A nanobody against bacterial methionine sulfoxide reductase MsrB

Let us begin with the surface the binder covers. It belongs to the bacterial peptide methionine sulfoxide reductase MsrB, and it takes in a short helical stretch, several strands and the loops between them, with aromatic and charged side chains close together. Our binder is a nanobody of 118 residues. Every structure and every change in binding you will meet here is computed, and none is measured.

The target sequence is: MKGKDKIIRTEQEWKNILTPEQYTILREKGTERPFTGKYDLFFEPGTYVCAGCGHELFISDSKFNSGCGWPAFDAPVEKSAIEYKKDKGFGMMRVEILCSNCGGHLGHVFNDGPTETGERYCVNSASLNFKEEETKE

The starting nanobody is: QVKLEESGGGLVQAGGSLRLSCAASGRTSLISAMGWFRQTPGKERELVAAIDSLGGSTHYADSVKGRFTISRDNAKSTVYLQMNSLKPEDTAVYYCAAESGYNNRLYWGPGTQVTVSS

Predicted starting complex, target first:
């Protein structure tokens, strides 16, 4: 378990390590077009980490097909991995989710999930990298 | 840069229906929400309906609840406003708006006139 690691980077430093798409999503809070992300219909066993800092965020066991065009998870690896921020625009109440380690924008969480958690973490593929399930040691 | 274009406005009898469309182009990945505002001369623009870019949240002004429905085409960065049971009070210029999640910047379309005759 890792708490905040004081990931402090300038926006230029982020631009140097992130692709333009990743920067738009993680740092500028963009949303990838639906049905275009590499993890939308991707269900291989493994762990999803923050594309900006490598912090573990989700595991494949929590992933489900929401049909909405973005990767969806019913829970994070642990709640402390995610920072939650109320997002109120155009009279709508939404809850933004961010990587707790670097503050990178991930997407939003909704209470309309189909599983026992009742939650749908709707996450941009560009915010994530996938680590295949591996044999330790 | 986000660019918005509305269509579907026009003249309609009270009780009738219209469907407005708003197509977004440019850096559409920055859009966190889209919506419709309306304005009559001499008044501020008022929010009519909004939908987030992820389809999970909608909002309606009390004056249009049950009569108007906002929706979007996920593949095309386009939102629609279905306006049913139109009243003369709905007469206004309707503007499409998009909000950037990064800095809460608003982008506006040029507007489309809706006129509801009694």
């Amino acid at each position: 378990m890792k708490g905040k690691d004081k990931i402090i980077r300038t926006e230029q430093e982020w631009k140097n390590i992130l692709t333009p798409e990743q920067y738009t999503i993680l740092r500028e809070k963009g949303t990838e077009r639906p049905f275009t992300g590499k993890y939308d219909l991707f269900f291989e066993p493994g762990t999803y980490v923050c594309a900006g800092c490598g912090h573990e965020l989700f595991i494949s066991d929590s992933k489900f097909n929401s049909g909405c065009g973005w990767p969806a998870f019913d829970a994070p690896v642990e709640k402390s991995a995610i920072e939650y921020k109320k997002d109120k625009g155009f009279g709508m109440m939404r809850v933004e989710i961010l990587c707790s380690n670097c503050g990178g924008h991930l997407g939003h969480v909704f209470n309309d999930g189909p599983t026992e958690t009742g939650e749908r973490y709707c996450v941009n593929s560009a915010s994530l990298n996938f680590k295949e399930e591996e044999t330790k040691e | 840069q986000v660019k918005l274009e509305e269509s579907g406005g026009g003249l309609v009898q009270a009780g009738g229906s219209l469907r407005l469309s708003c197509a977004a182009s440019g850096r559409t990945s920055l859009i966190s929400a889209m919506g419709w505002f309306r304005q009559t001369p001499g008044k501020e623009r008022e929010l009519v309906a909004a939908i987030d870019s992820l389809g999970g949240s909608t909002h309606y002004a009390d004056s249009v609840k049950g009569r108007f429905t906002i929706s979007r085409d996920n593949a095309k960065s386009t939102v629609y406003l279905q306006m049913n049971s139109l009243k003369p009070e709905d007469t206004a210029v309707y503007y499409c708006a998009a909000e950037s999640g990064y800095n809460n910047r608003l982008y506006w379309g040029p507007g489309t006139q809706v006129t509801v005759s009694s």

Numbering runs sequentially along each chain and follows no antibody scheme. At the outset, the binder's first recognition loop, CDR1, lies against target Thr24, Glu28, Thr31, Phe90 and Arg94. CDR2 reaches target Met92 and a patch around Trp70, while CDR3 and part of the framework gather around target Phe90. Each design makes substitutions in the nanobody and is compared with the parent sequence, meaning the best one so far.

1. The modeled complex suggests that A33I, in CDR1, tightens binding relative to the starting sequence. The alanine touches only target Phe90, whereas isoleucine extends over Gly89, Phe90, Met92 and Arg94. Binder Ser32 now hydrogen-bonds to target Arg94 through its side chain instead of its backbone, and binder Ala50 loses touch with target Met92. The larger nonpolar group probably fills space that alanine leaves open. We carry A33I forward into the parent sequence.

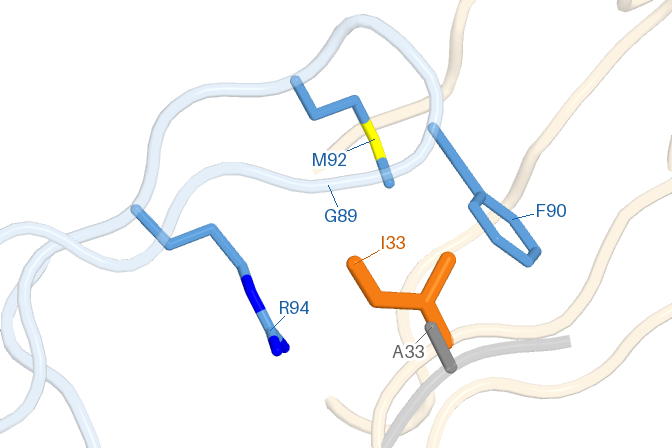
A33I beside target Gly89, Phe90, Met92 and Arg94, with the old side chain in gray, the new one in orange and target residues in blue. Throughout, dashed lines are the polar contacts of just the one model drawn; the text goes by what most predictions agree on, which may be fewer bonds.

2. With A97G, in CDR3, the complex seems just as tightly bound in the prediction. Alanine rests against target Phe90, and glycine hardly reaches it. Binder Ile33 also slips off target Met92, while the backbone of binder Ser32 regains its hydrogen bond to target Arg94. This methyl group appears dispensable, but removing it earns nothing, so Ala97 stays.

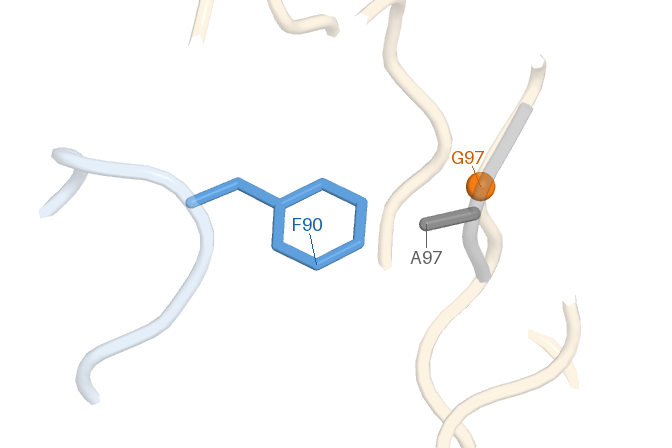
A97G next to target Phe90.

3. Predicted binding under A98F, one step along CDR3, is preserved. You might expect a new ring to stack on target Phe90, but phenylalanine only grazes it, as alanine does, and binder Ala97 loses its contact there. Position 98 seems poorly placed to use the bulk, and we keep the parent sequence.

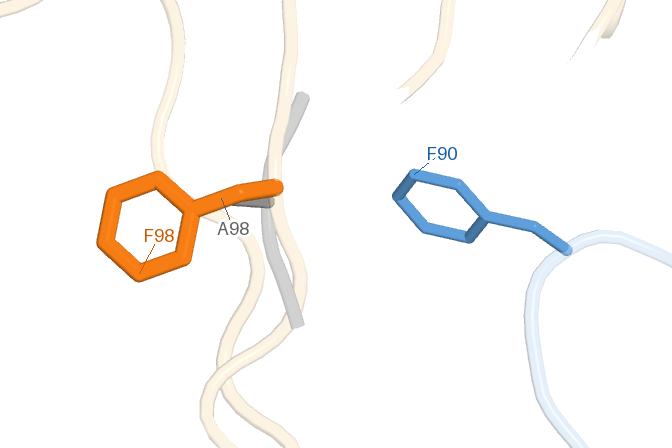
A98F with target Phe90.

4. If S53A were made in CDR2, binding would probably be untouched. Serine only brushes target Thr31 and Trp70, and alanine does the same while also brushing Arg94. The hydroxyl appears to do little in this parent sequence, and the substitution is set aside.

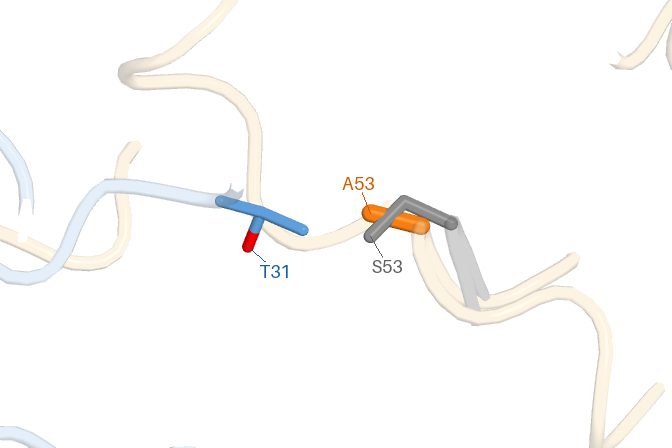
S53A near target Thr31.

5. I33E leaves the binder's predicted hold on the target far looser. Isoleucine covers target Gly89, Phe90, Met92 and Arg94, but with glutamate the complex has no reliable modeled arrangement, so we cannot describe new contacts. Although target Arg94 might look like a partner, a plausible reading is that a carboxylate is costly to bury against Phe90 and Met92, with the target's acidic Asp87 nearby. Ile33 remains.

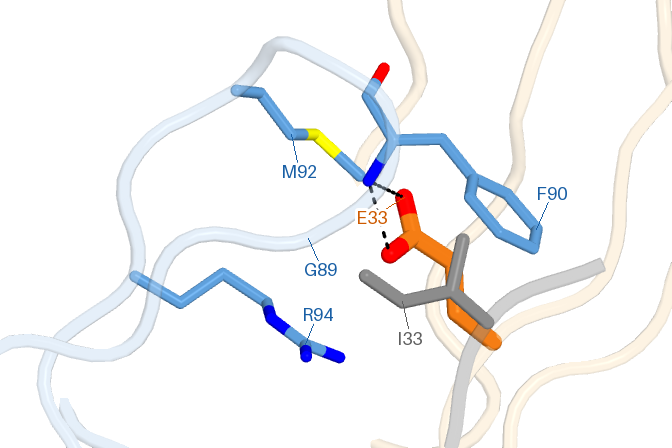
I33E with target Gly89, Phe90, Met92 and Arg94.

6. Here we examine S53T, and computed binding is unaffected by it. Serine's faint contacts with target Thr31 and Trp70 shrink to a faint one with Trp70, while binder Leu54 settles against Thr31. There is apparently room for the extra methyl group but no reward for it, and the parent sequence stands.

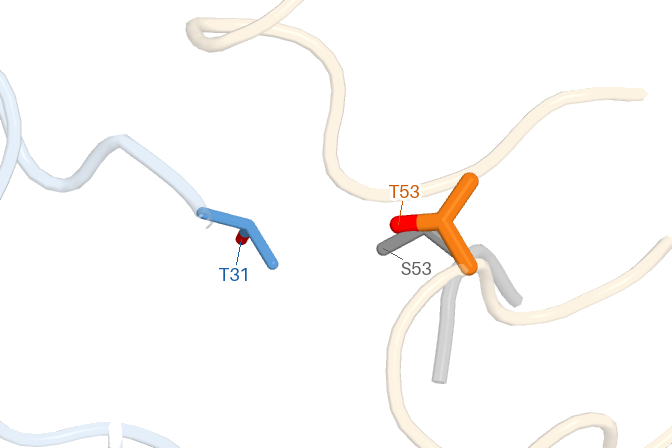
S53T alongside target Thr31.

7. The model suggests that L54N, in CDR2, does not change binding. Leucine lies against target Trp70, His108, Phe110 and Cys122. Asparagine keeps Trp70 and Cys122, adds Thr31, gives up Phe110 and hydrogen-bonds to His108. The polar bond may repay the lost nonpolar contact, which would mean this pocket accepts more than one kind of chemistry. We retain leucine.

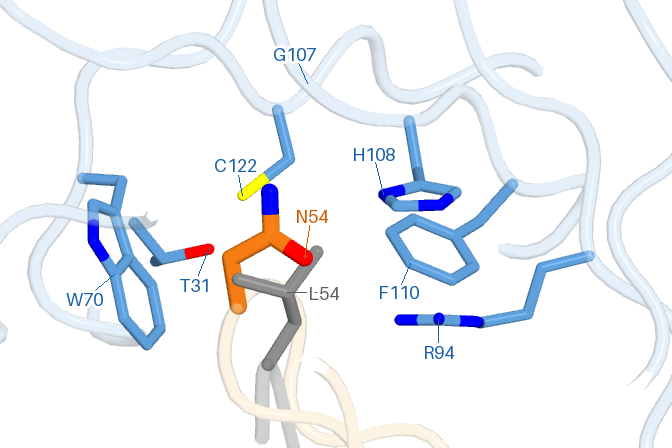
L54N among target Thr31, Trp70, His108, Phe110 and Cys122.

8. With L106E, in CDR3, the modeled complex seems as tightly bound as before. Leucine sits against target Phe90, glutamate scarcely meets it, and the backbone of binder Ser32 picks up a hydrogen bond to target Arg94. Compare glutamate at position 33: the same charge is tolerated here, perhaps because it can stay toward the solvent. The substitution is not kept.

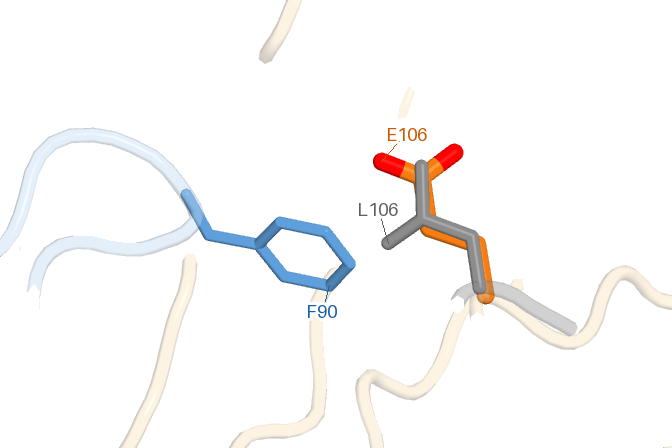
L106E beside target Phe90.

9. Under I33R, predicted binding is maintained. Like isoleucine, arginine covers target Gly89, Phe90, Met92 and Arg94, and it adds a salt bridge to Asp87 and hydrogen bonds to the backbone of Lys88 and Gly89. However, its positive charge comes close to that of target Arg94, and binder Ser32 loses its hydrogen bond to that residue. The gains and costs may cancel, with arginine's hydrocarbon stem standing in for isoleucine. We stay with Ile33.

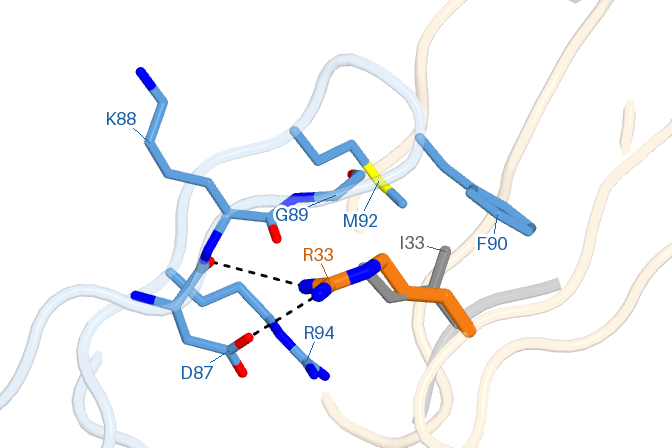
I33R with target Asp87, Lys88, Gly89, Phe90, Met92 and Arg94.

10. Were S29L made in CDR1, binding would probably stay the same. Serine's backbone hydrogen-bonds to the backbone of target Thr31, a link that needs no particular side chain, and leucine preserves it. Leucine also meets target Thr24 and Glu32, and binder Leu54 gains contact with target Thr31. These additions bring no predicted advantage, so serine stays.

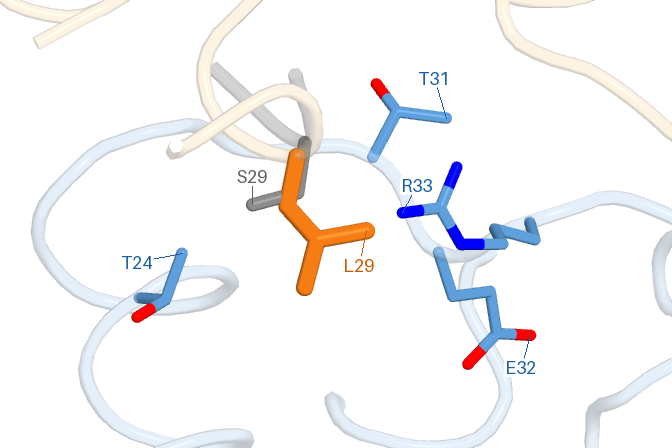
S29L near target Thr24, Thr31, Glu32 and Arg33.

11. S29P leaves the modeled hold on the target as it was. Proline, which has no backbone amide hydrogen, loses the bond to target Thr31 and only skims that region. Binder Arg27 also loses its hydrogen bond to target Thr24 and its salt bridge to Glu28. In exchange, binder Leu30 meets target Thr24, binder Ser32 meets target Thr31, and binder Ser77 hydrogen-bonds to target Arg33. This edge of the interface seems able to settle in more than one way. The parent sequence is unchanged.

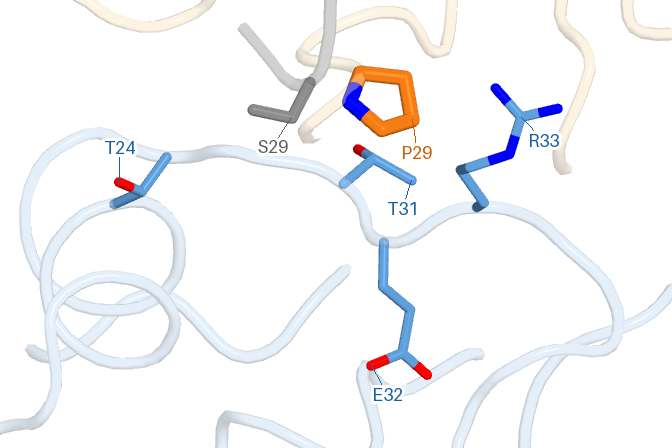
S29P near target Thr24, Thr31, Glu32 and Arg33.

12. Now we look at Y102N, in CDR3, and predicted binding is unaffected. Both tyrosine and asparagine lie against target Glu28, and the variant adds a hydrogen bond from the backbone of binder Ser32 to target Arg94. The aromatic ring does not seem essential beside this charged residue, but with no gain we keep Tyr102.

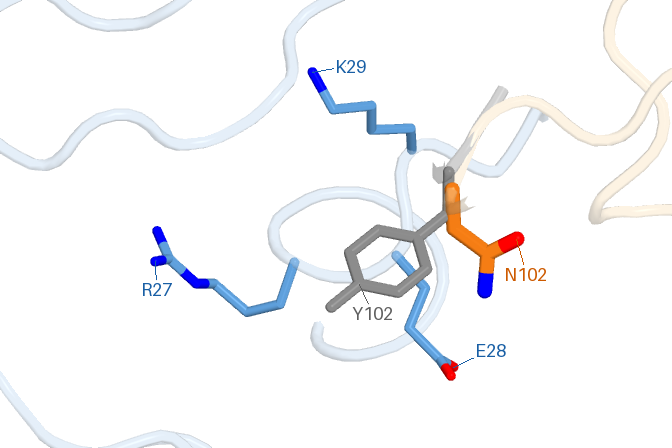
Y102N facing target Arg27, Glu28 and Lys29.

13. The modeled complex suggests that I51T and L54M, made together in CDR2, tighten binding. Position 51 is barely within reach of target Met92 either way. At position 54, methionine keeps leucine's contacts with target Trp70, Phe110 and Cys122, and exchanges His108 for Thr31 and Gly107. Binder Ser53 now lies against target Thr31 and hydrogen-bonds to it, and binder Ser57 takes over from His59 against target Met92. A flexible methionine may follow the pocket's shape more closely, but neither substitution is tested alone, so the credit belongs to the pair. Both enter the parent sequence.

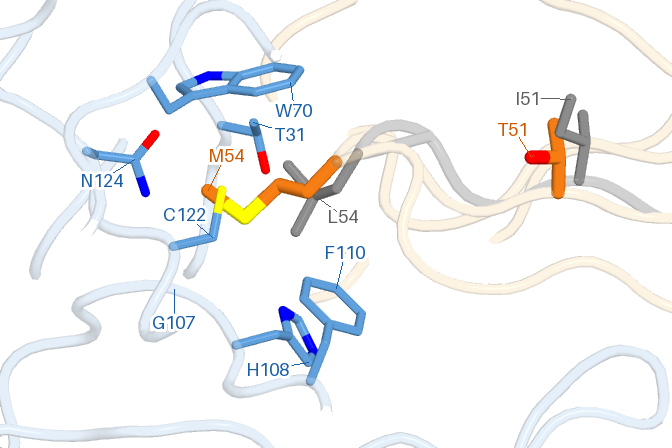
I51T and L54M with target Thr31, Trp70, Gly107, Phe110 and Cys122.

14. With D52E, also in CDR2, the predicted complex seems more tightly bound. Both acids lie against target Arg94 and form a salt bridge with it, but glutamate touches Met92 where aspartate touches Phe110. Around it, binder Ser53 moves from target Thr31 to Trp70, and the backbone of binder Met54 hydrogen-bonds to target Arg120. Binder Leu30 gains target Glu28, while binder Ser57 loses target Met92. The extra methylene may let the loop seat better while keeping its charge partner. D52E is carried forward.

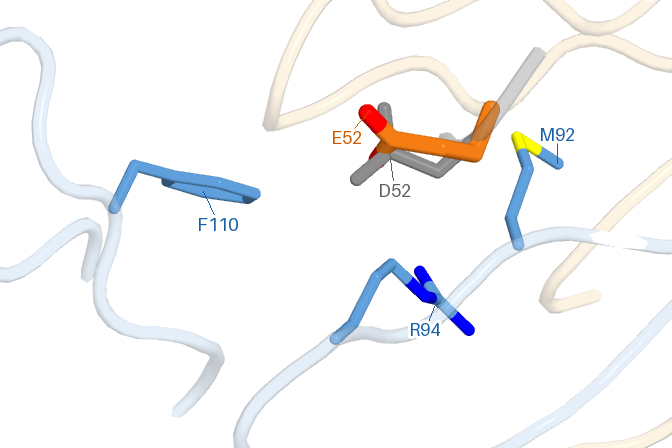
D52E beside target Met92, Arg94 and Phe110.

15. Computed binding under S29N and L106K together is preserved. Asparagine keeps serine's backbone bond to target Thr31, and lysine rests on target Phe90 as leucine does, presumably through its hydrocarbon stem. Binder His59 loses its hydrogen bond to the backbone of target Gly91. The result fits the tolerance we have seen at both positions, and neither substitution is adopted.

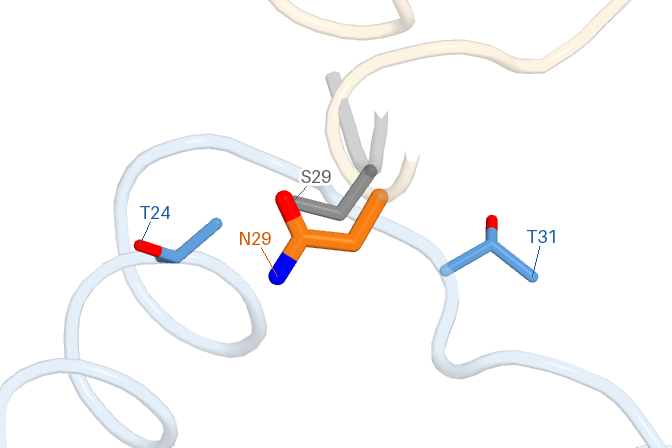
S29N near target Thr24 and Thr31.

16. If S29N and S53I were made together, binding would probably be severely compromised. Asparagine keeps the backbone bond to target Thr31 and adds contact with Thr24. Isoleucine lies against target Trp70 as serine does, and binder Glu52 gains target Phe110. These contacts do not explain the loss. Since S29N is tolerated in the previous design, we may suspect that isoleucine is too bulky where alanine and threonine fit in an earlier parent, but S53I is never tested alone. We keep both serines.

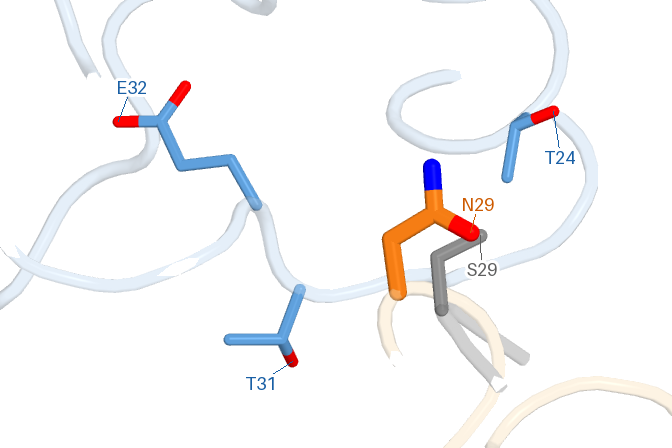
S29N with target Thr24, Thr31 and Glu32.

17. M54F leaves the predicted hold on the target much looser. Phenylalanine retains methionine's contacts with target Thr31, Trp70, Gly107, Phe110 and Cys122, and adds His108 and Asn124. But the backbone hydrogen bond to target Arg120 disappears, and binder Ser53 leaves target Trp70, while binder Glu52 gains target Phe110. A rigid ring may crowd a pocket that accommodates leucine, asparagine and methionine, so touching more residues need not mean a better fit. Met54 stays.

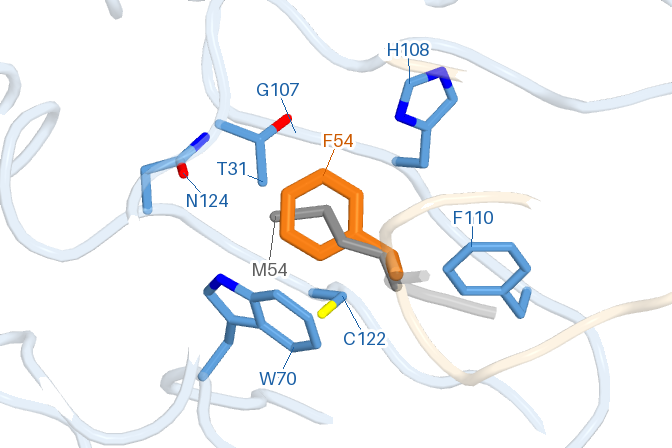
M54F among target Thr31, Trp70, Gly107, His108, Phe110, Cys122 and Asn124.

The best sequence overall is that of design 14, carrying A33I, I51T, D52E and L54M. It is predicted to bind far better than the start, and its interface is modeled with confidence.

The final nanobody is: QVKLEESGGGLVQAGGSLRLSCAASGRTSLISIMGWFRQTPGKERELVAATESMGGSTHYADSVKGRFTISRDNAKSTVYLQMNSLKPEDTAVYYCAAESGYNNRLYWGPGTQVTVSS

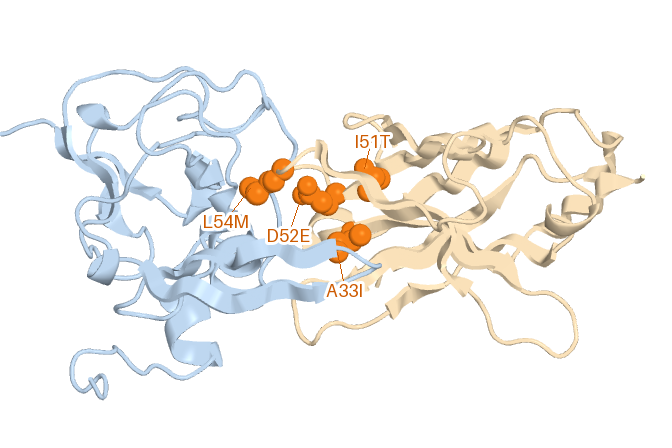
The whole final complex, with the target in pale blue, the binder in pale orange and the side chains that differ from the start as orange spheres.

So what does this target want? The predictions favor a substantial side chain at binder position 33 to cover target Phe90, Met92 and Arg94: isoleucine serves, and arginine does about as well. Binder Phe37, Leu47 and Ala50 also lie against target Phe90, though they are never varied. At position 52, the predictions favor glutamate over aspartate as the partner for target Arg94. At position 54, they favor methionine, introduced along with Thr51, for the pocket formed by target Trp70, Phe110 and Cys122, with a small residue beside it at position 53.

Binder positions 29, 97, 98, 102 and 106 accept the substitutions tried in the neutral designs, with no predicted gain. What the predictions advise against is glutamate at position 33, an aromatic ring like phenylalanine at position 54 and, less certainly, a bulky branched residue at position 53.